# Design review: a helical minibinder against T4 endoribonuclease RegB

Target, endoribonuclease RegB from Enterobacteria phage T4: MTINTEVFIRRNKLRRHFESEFRQINNEIREASKAAGVSSFHLKYSQHLLDRAIQREIDETYVFELFHKIKDHVLEVNEFLSMPPRPDIDEDFIDGVEYRPGRLEITDGNLWLGFTVCKPNEKFKDPSLQCRMAIINSRRLPGKASKAVIKTQ

Starting binder, 89 residues: MSNAEQRAALRRELRRVQREYARLVQRYRREIRRLFAEFRRLAARFGPGSPPVMRALAKIRASQAAFQERQAQFRRELRELLRRIRALQ

This is the structural model for those sequences.
Amino acid sequence: MTINTEVFIRRNKLRRHFESEFRQINNEIREASKAAGVSSFHLKYSQHLLDRAIQREIDETYVFELFHKIKDHVLEVNEFLSMPPRPDIDEDFIDGVEYRPGRLEITDGNLWLGFTVCKPNEKFKDPSLQCRMAIINSRRLPGKASKAVIKTQ
Amino acid sequence: MSNAEQRAALRRELRRVQREYARLVQRYRREIRRLFAEFRRLAARFGPGSPPVMRALAKIRASQAAFQERQAQFRRELRELLRRIRALQ
Repeated sequence: MTINTEVFIRRNKLRRHFESEFRQINNEIREASKAAGVSSFHLKYSQHLLDRAIQREIDETYVFELFHKIKDHVLEVNEFLSMPPRPDIDEDFIDGVEYRPGRLEITDGNLWLGFTVCKPNEKFKDPSLQCRMAIINSRRLPGKASKAVIKTQ
Repeated sequence: MSNAEQRAALRRELRRVQREYARLVQRYRREIRRLFAEFRRLAARFGPGSPPVMRALAKIRASQAAFQERQAQFRRELRELLRRIRALQ
């Protein structure tokens, strides 16, 4: 069995695992949002994140554990989503306006998940947040106004 | 008034409207943060779905709706000013 065959098998297994885990995570978020009386949102992974797991560059089990904690922070995510977004078109941009940061980060202090808000979809009313980053850095600080940070702890 | 003078006056008005909008956004951000903080406190004390919590949620939704209306108004004003400036070039 070659390295290419092993990677192919791992890719299919991890893709199915990602799909299953994200279904569960999003069900939890819908239930928590309903219980809190707020609008829901939907989490997506990126192909980049899946590729890093396939190449053993991240610990996907730990990443999923942090994703499963997001249901406890639905109010904080809703508050972030309530901020005015930066316009899609440069001509609409107004200097001096404090737009919503382009990135939301969620962290337990050690693992950091980075999200961007997806474009509106007329068929899907709930906003979507795509995870584009997962890094381990226990020394990382919340940073400047270019992002918003939600701490799980 | 000459076209150049008219264009200059319109550009001054455009910047005034933009500054007003920047202040509106700043006030809204403070207000929405305050309302979510109050919502969280009441939800912790009285539980979700209780009358105080439902009233706090209604305030959040009213603030969002009012801001969206003001944002649409400012967007229309900005577009009209830009259109008039272009017409004088």

## The site

The site on RegB combined a helical surface carrying L75, N78, E79 and S82 with two mostly loop regions. One ran from K34 to S39. The other included M83 and P84 and continued to the stretch from D92 to E98, where the hydrophobic I94 and V97 lay among acidic residues.

Helix 1 of the starting binder supplied most of the interface. Its Q18, Y21, A22 and V25 covered target I94 and V97, while its Y28, R29, I32 and R33 gathered around target S82, M83, P84 and E98. Further along, binder F36, F39 and R40 met the target helix and V38. From helix 2, binder R61, Q64 and F67 reached target G37, S82 and P84, respectively.

All structures and binding outcomes here were computed, and none was measured. Each variant was built on the best design so far, called the working design, and compared with it.

## Around target I94 and P84

With L78→F, the variant was predicted to bind far less well than the working design. Binder L78, on helix 2, had only grazed target I94, yet with phenylalanine there the complex could not be modelled with confidence. So slight a contact did not explain so large a loss. The larger, rigid ring may have disturbed packing between the binder's helices or crowded the target loop. L78 stayed.

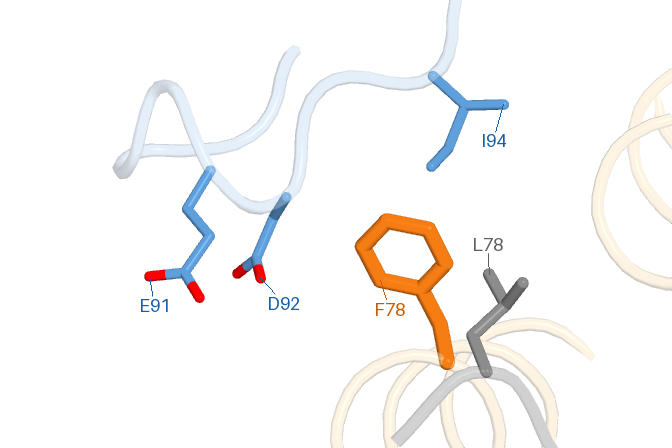
Binder L78→F with target E91, D92 and I94, showing the old side chain in gray, the new one in orange and target residues in blue. These views use one predicted model apiece and draw its polar contacts as dashes; the description keeps to bonds found in a majority of the models.

Our calculations indicated that Y21→K strongly disfavored complex formation. Binder Y21 had rested against target I94 and V97, and the lysine variant found no reliable placement. An aromatic ring offers a broad surface to such branched hydrophobic side chains, which a flexible, charged lysine probably could not replace. The tyrosine was kept.

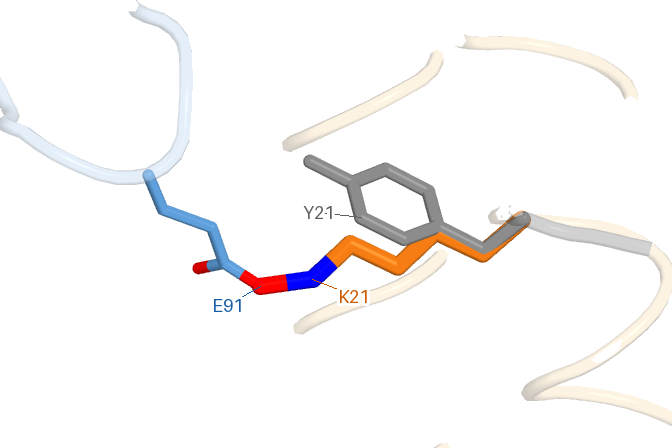
Binder Y21→K with target E91, the old binder laid onto the new pose.

F67→Y likely made for a much looser binder, according to the modelling. Binder F67 had lain against target P84, a common pairing of an aromatic ring with proline. Tyrosine added only a hydroxyl, but the binding mode became uncertain, suggesting that the position lacked room or a hydrogen-bond partner for that group. The mutation was dropped.

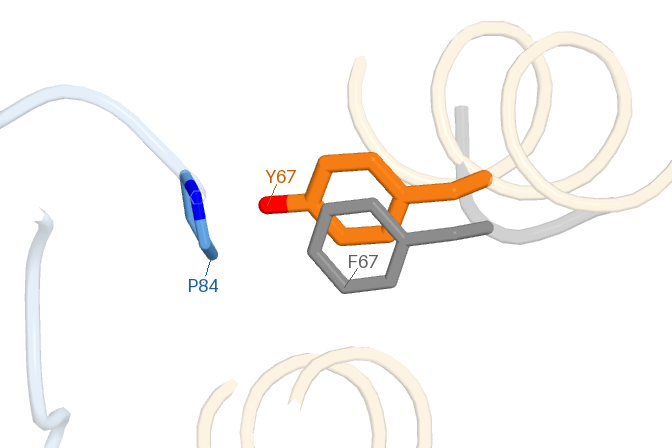
Binder F67→Y beside target P84.

## The target helix at L75–E79 and the flanks of the site

In the predictions, R40→I seemed highly unfavorable to binding. Binder R40 had both leaned on target L75 and formed a salt bridge with target E79, whereas the variant gave no dependable complex. Isoleucine is shorter and uncharged, so the loss of reach and charge pairing was a plausible cause. R40 remained.

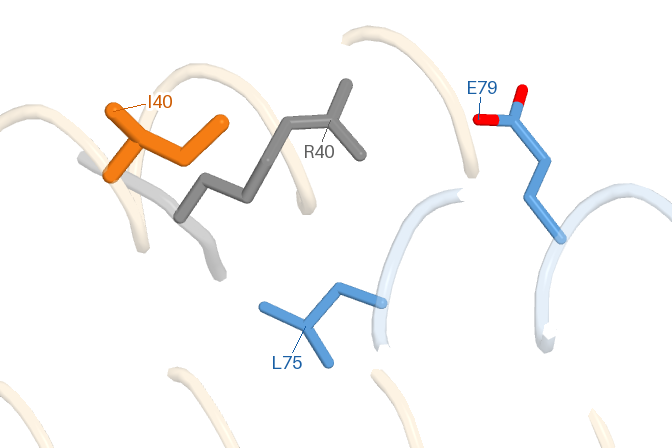
Binder R40→I with target L75 and E79.

With Q71→D + L82→R, the variant was expected to roughly match the working design. Binder position 71 only brushed target P84, as either glutamine or aspartate. Binder L82 had made no consistent contact, while R82 formed a salt bridge with target D92.

The binder also shifted. Its A22 moved from target V97 to G96, and its Q26 gained a hydrogen bond to the G96 backbone. Binder Y28 left target P84 and exchanged its hydrogen bond to the S82 backbone for one to the side chain. Gains and losses may have cancelled, but the two mutations could not be judged separately. Neither was adopted from this variant.

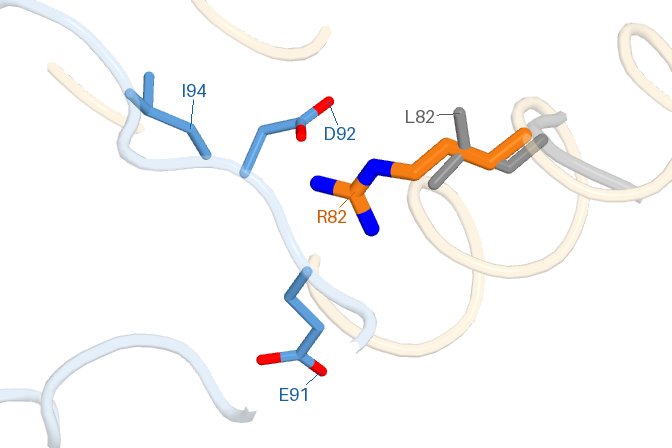
Binder L82→R with target E91, D92 and I94, the old binder superimposed on the new pose.

The calculations indicated that F36→R weighed heavily against complex formation. The ring of binder F36 had lain across target N78 and E79, and with arginine no convincing arrangement emerged. Although a positive charge might look suited to E79, this position apparently depended more on a nonpolar ring fitting against the helix. F36 was retained.

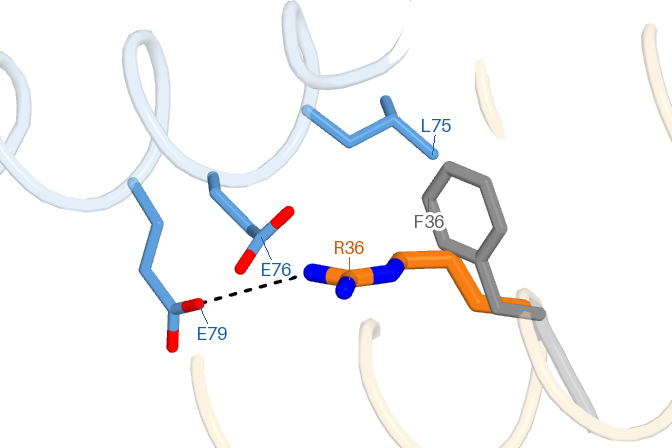
Binder F36→R with target L75, E76 and E79, the old binder laid onto the new pose.

R40→L + Q64→H was predicted to make the binder looser. Binder L40 had no lasting contact, giving up the arginine's interactions with target L75 and E79. Binder Q64 had hydrogen-bonded to target S82, but H64 instead sat against target V38 and S39, bonding to both the backbone and side chain of S39. These new contacts belonged to a different pose, so they were not simple additions to the old interface. The loss was consistent with a need for R40, although the histidine may have contributed. Both mutations were set aside.

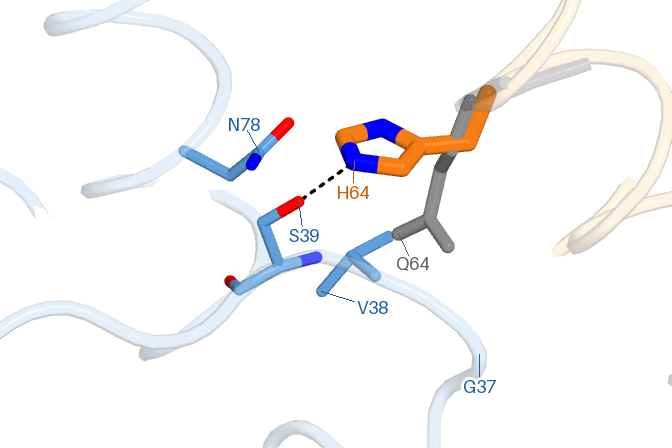
Binder Q64→H with target G37, V38, S39 and N78, the old binder overlaid on the new pose.

Placed in the working design, F36→Y appeared very unfavorable to modelled binding. Where binder F36 had covered target N78 and E79, tyrosine left the binder without a well-defined position. Aromatic character alone was therefore not enough. As at binder position 67, the extra hydroxyl may have been hard to fit or costly to bury, and the mutation was not kept.

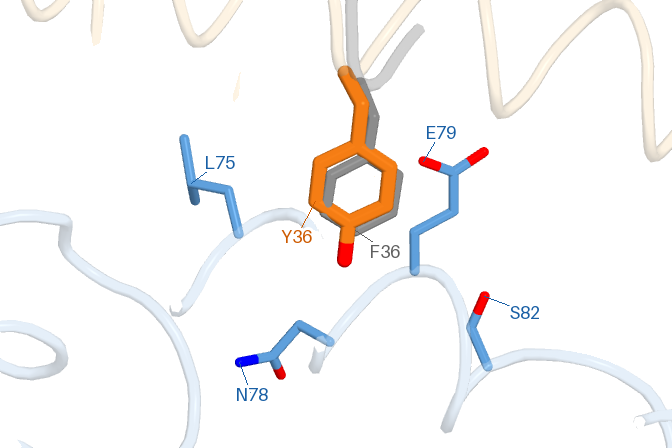
Binder F36→Y among target L75, N78, E79 and S82.

Against F36→K, the working design was predicted to remain the better binder, though with some doubt. Binder K36 made no steady contact in place of the ring's packing on target N78 and E79, and the binder adopted a different pose. Like the arginine variant, this suggested that a nearby glutamate did not make position 36 a good place for a cation. The working design was unchanged.

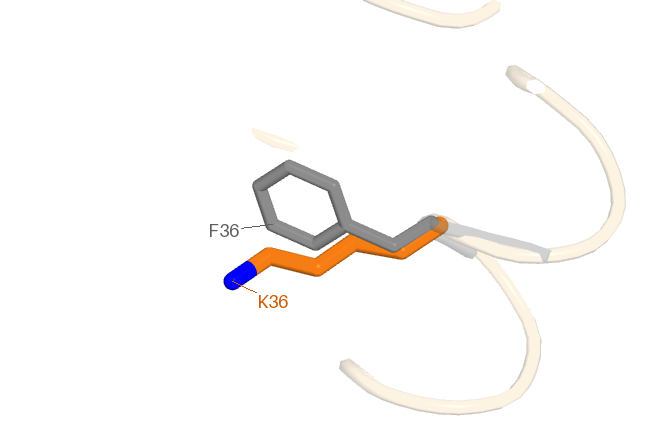
Binder F36→K, with the old binder laid onto the new pose and no target residue near enough to be drawn.

## The target loop from I94 to E98

Our calculations indicated that Q26→N + R29→W strongly disfavored the complex. Binder Q26 had only skimmed target E98, whereas binder R29 had packed against target M83 and E98 and hydrogen-bonded to the E98 backbone. The double mutant could not be placed reliably. A bulky indole may have fitted poorly beside the loop, and asparagine is less favorable in a helix than glutamine, but neither effect was isolated. The pair was dropped.

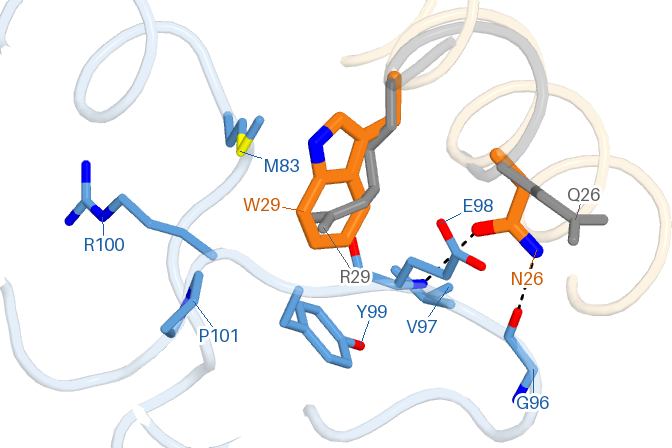
Binder Q26→N + R29→W with target M83 and the stretch from G96 to P101.

Q18→I likely loosened binding, as modelled. Binder position 18 touched target I94 both before and after, so the more hydrophobic side chain gained no new partner. Further along the helix, binder R33 lost its packing with target M83, and binder R40 with target L75. The β-branched residue may have subtly changed how the helix sat, although the contacts gave no firm explanation. Q18 stayed.

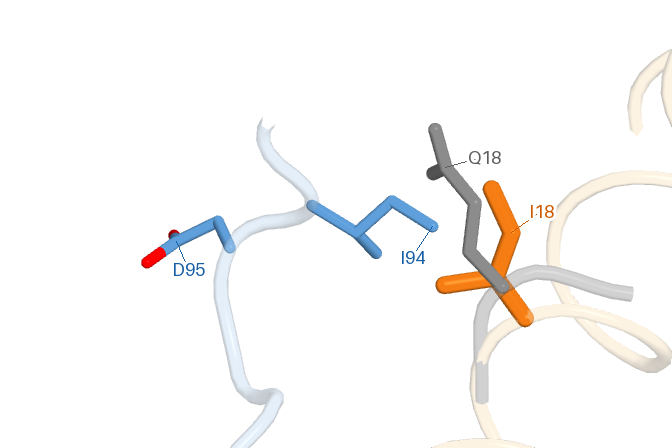
Binder Q18→I beside target I94 and D95.

V25→M seemed, by computation, severely unfavorable to binding. Binder V25 had nestled against target V97, and the methionine variant yielded no trustworthy pose. Since both residues are hydrophobic, size and shape were the likelier problem: a longer side chain could have held helix 1 away from the loop. Valine was kept.

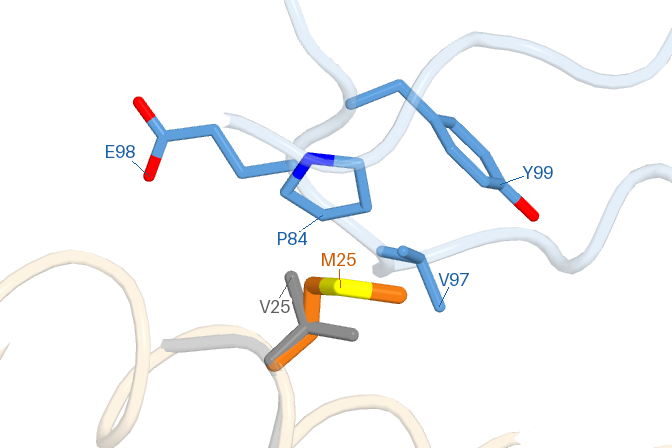
Binder V25→M with target P84, V97, E98 and Y99.

## The flanks at target A36–G37 and D92

With F39→Y, the variant was predicted to outperform the working design. Binder F39 had packed against target V38 and L75. Y39 kept the L75 contact and added a hydrogen bond to the backbone of target A36, while binder R40 lost its packing on L75. The hydroxyl probably helped because it found a polar partner while the ring stayed on a hydrophobic surface. The same substitution had fared very badly at binder positions 36 and 67, showing how much its effect depended on its surroundings. This variant became the working design.

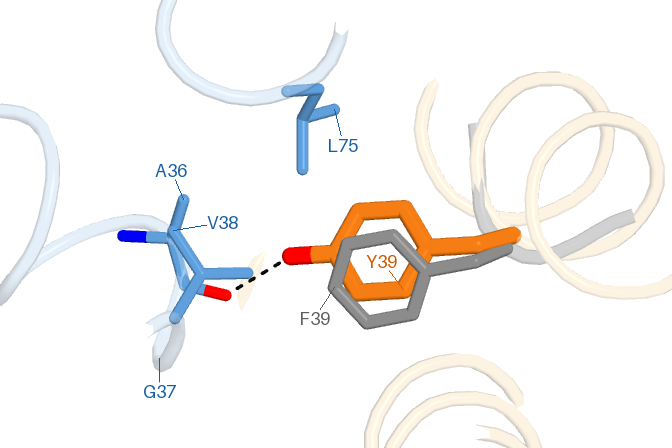
Binder F39→Y with target A36, G37, V38 and L75.

The calculations indicated that L57→G + L82→R favored complex formation. Binder L57 had pressed on target G37, which the new glycine hardly reached. Binder L82, in marginal contact with target E91 in this working design, gave way to an arginine that formed a salt bridge with target D92. Elsewhere, binder A22 moved from target V97 to G96, and binder Y28 and F36 gained packing on target S82 and L75, respectively.

The salt bridge may have secured one end of the interface, and removing the leucine may have let the other end settle. Neither mutation could take the credit alone, since L82→R had formed the same bridge alongside Q71→D without a net gain. Both L57→G and L82→R were carried forward.

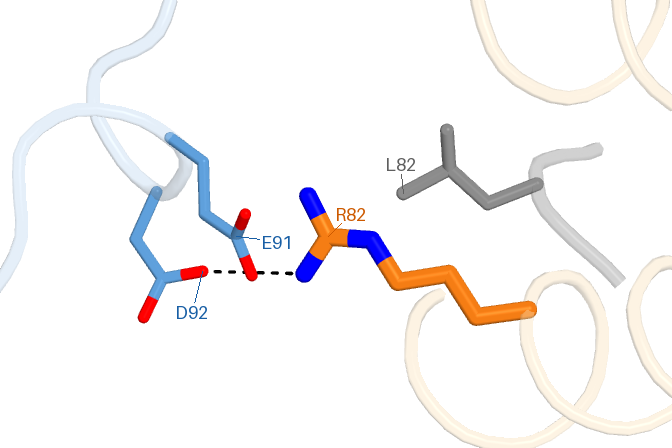
Binder L82→R with target E91 and D92.

## Along binder helix 1 and the connecting loop

Q18→F likely left the binder neither tighter nor looser in the predictions. Binder F18 kept the glutamine's contact with target I94 and also reached D92. Binder A22 and V25 gained packing on target I94, and binder Y28 on target P84. In exchange, binder Y21 lost target V97, binder A22 lost target G96, and binder R29 lost its hydrogen bond to the target E98 backbone. The ring appeared to redistribute contacts without improving the overall fit, so Q18 was retained.

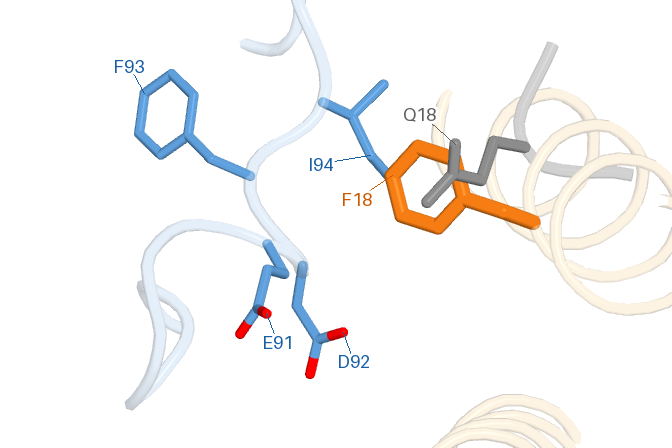
Binder Q18→F with target E91, D92, F93 and I94.

In the working design, R29→M seemed slightly favorable to predicted binding. Binder R29 had touched target M83 and held target E98 through packing, a backbone hydrogen bond and a salt bridge. M29 kept only the M83 contact, while binder Q26 gained a hydrogen bond to the backbone of target G96. Exposed salt bridges often contribute little once the cost of shedding water is paid, and a flexible, nonpolar side chain may have suited M83 a little better. The mutation joined the working design.

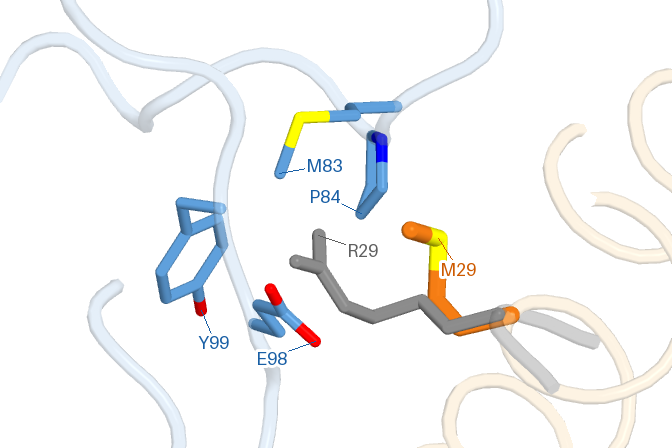
Binder R29→M with target M83, P84, E98 and Y99.

With F36→M + G49→M, the variant was expected to bind less well than the working design. Binder M36 still met target L75 and E79 but lost the phenylalanine's contact with N78. In the binder's loop, M49 packed against target A35, which G49 had scarcely touched. Binder Y39 gained packing on target A36 as binder M54 lost it. The decline agreed with the other replacements of F36, but removing a loop glycine could also have strained the turn. Neither mutation was kept.

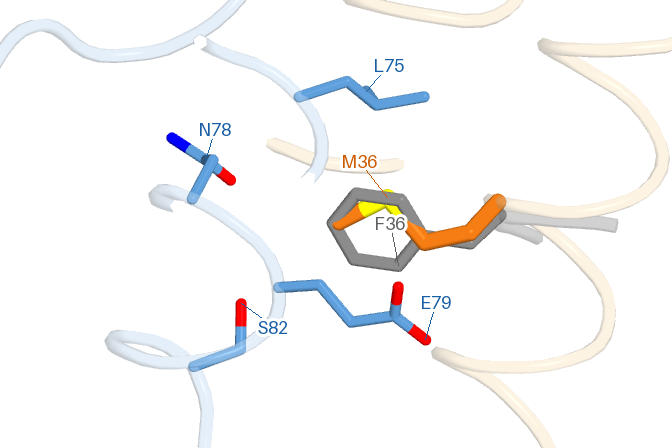
Binder F36→M with target L75, N78, E79 and S82.

## The whole interface

The best design overall carried M29, Y39, G57 and R82, from R29→M + F39→Y + L57→G + L82→R. It was predicted to bind far better than the starting binder, and its interface was modelled with confidence.

Final binder: MSNAEQRAALRRELRRVQREYARLVQRYMREIRRLFAEYRRLAARFGPGSPPVMRAGAKIRASQAAFQERQAQFRRELRELRRRIRALQ

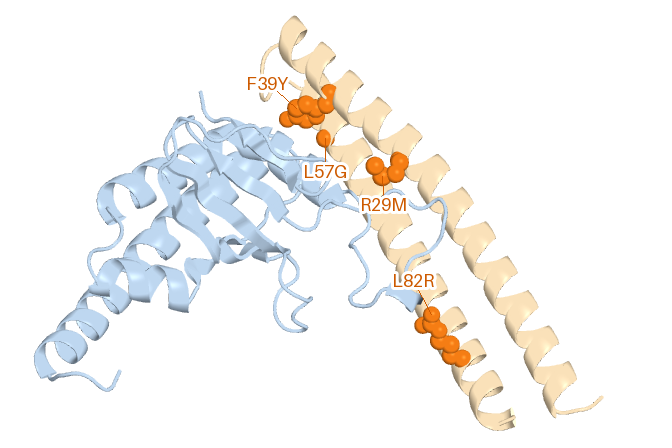
The whole final complex, with RegB in pale blue, the binder in pale orange and the side chains that differ from the start as orange spheres.

## What the predictions favored against RegB

At the target's P84, I94 and V97, the predictions favored closely fitted aromatic and small hydrophobic side chains. Binder Y21 covered target I94 and V97, a compact V25 met target P84 and V97, and binder F67 lay on target P84. At binder position 29, methionine against target M83 was slightly preferred to arginine.

Along the target helix, the favored binder residues were F36, spanning target L75, N78 and E79, and R40, pairing with target E79. No variant that replaced either matched its working design. On the flanks, the predictions favored binder Y39 for its reach to the target A36 backbone, and the combination of a minimal residue at binder position 57 with R82 opposite target D92. Binder M54, R61, Q64 and F74 also contacted the target in the final model, but none was tested alone.

The changes to avoid, by these predictions, were a positive charge at binder position 21 or 36, extra bulk at 25 or 78, isoleucine at 18, and a shorter aliphatic residue at 40. A tyrosine hydroxyl was strongly disfavored at 36 and 67, and adding one was favored only at 39, where it had a hydrogen-bond partner on the target.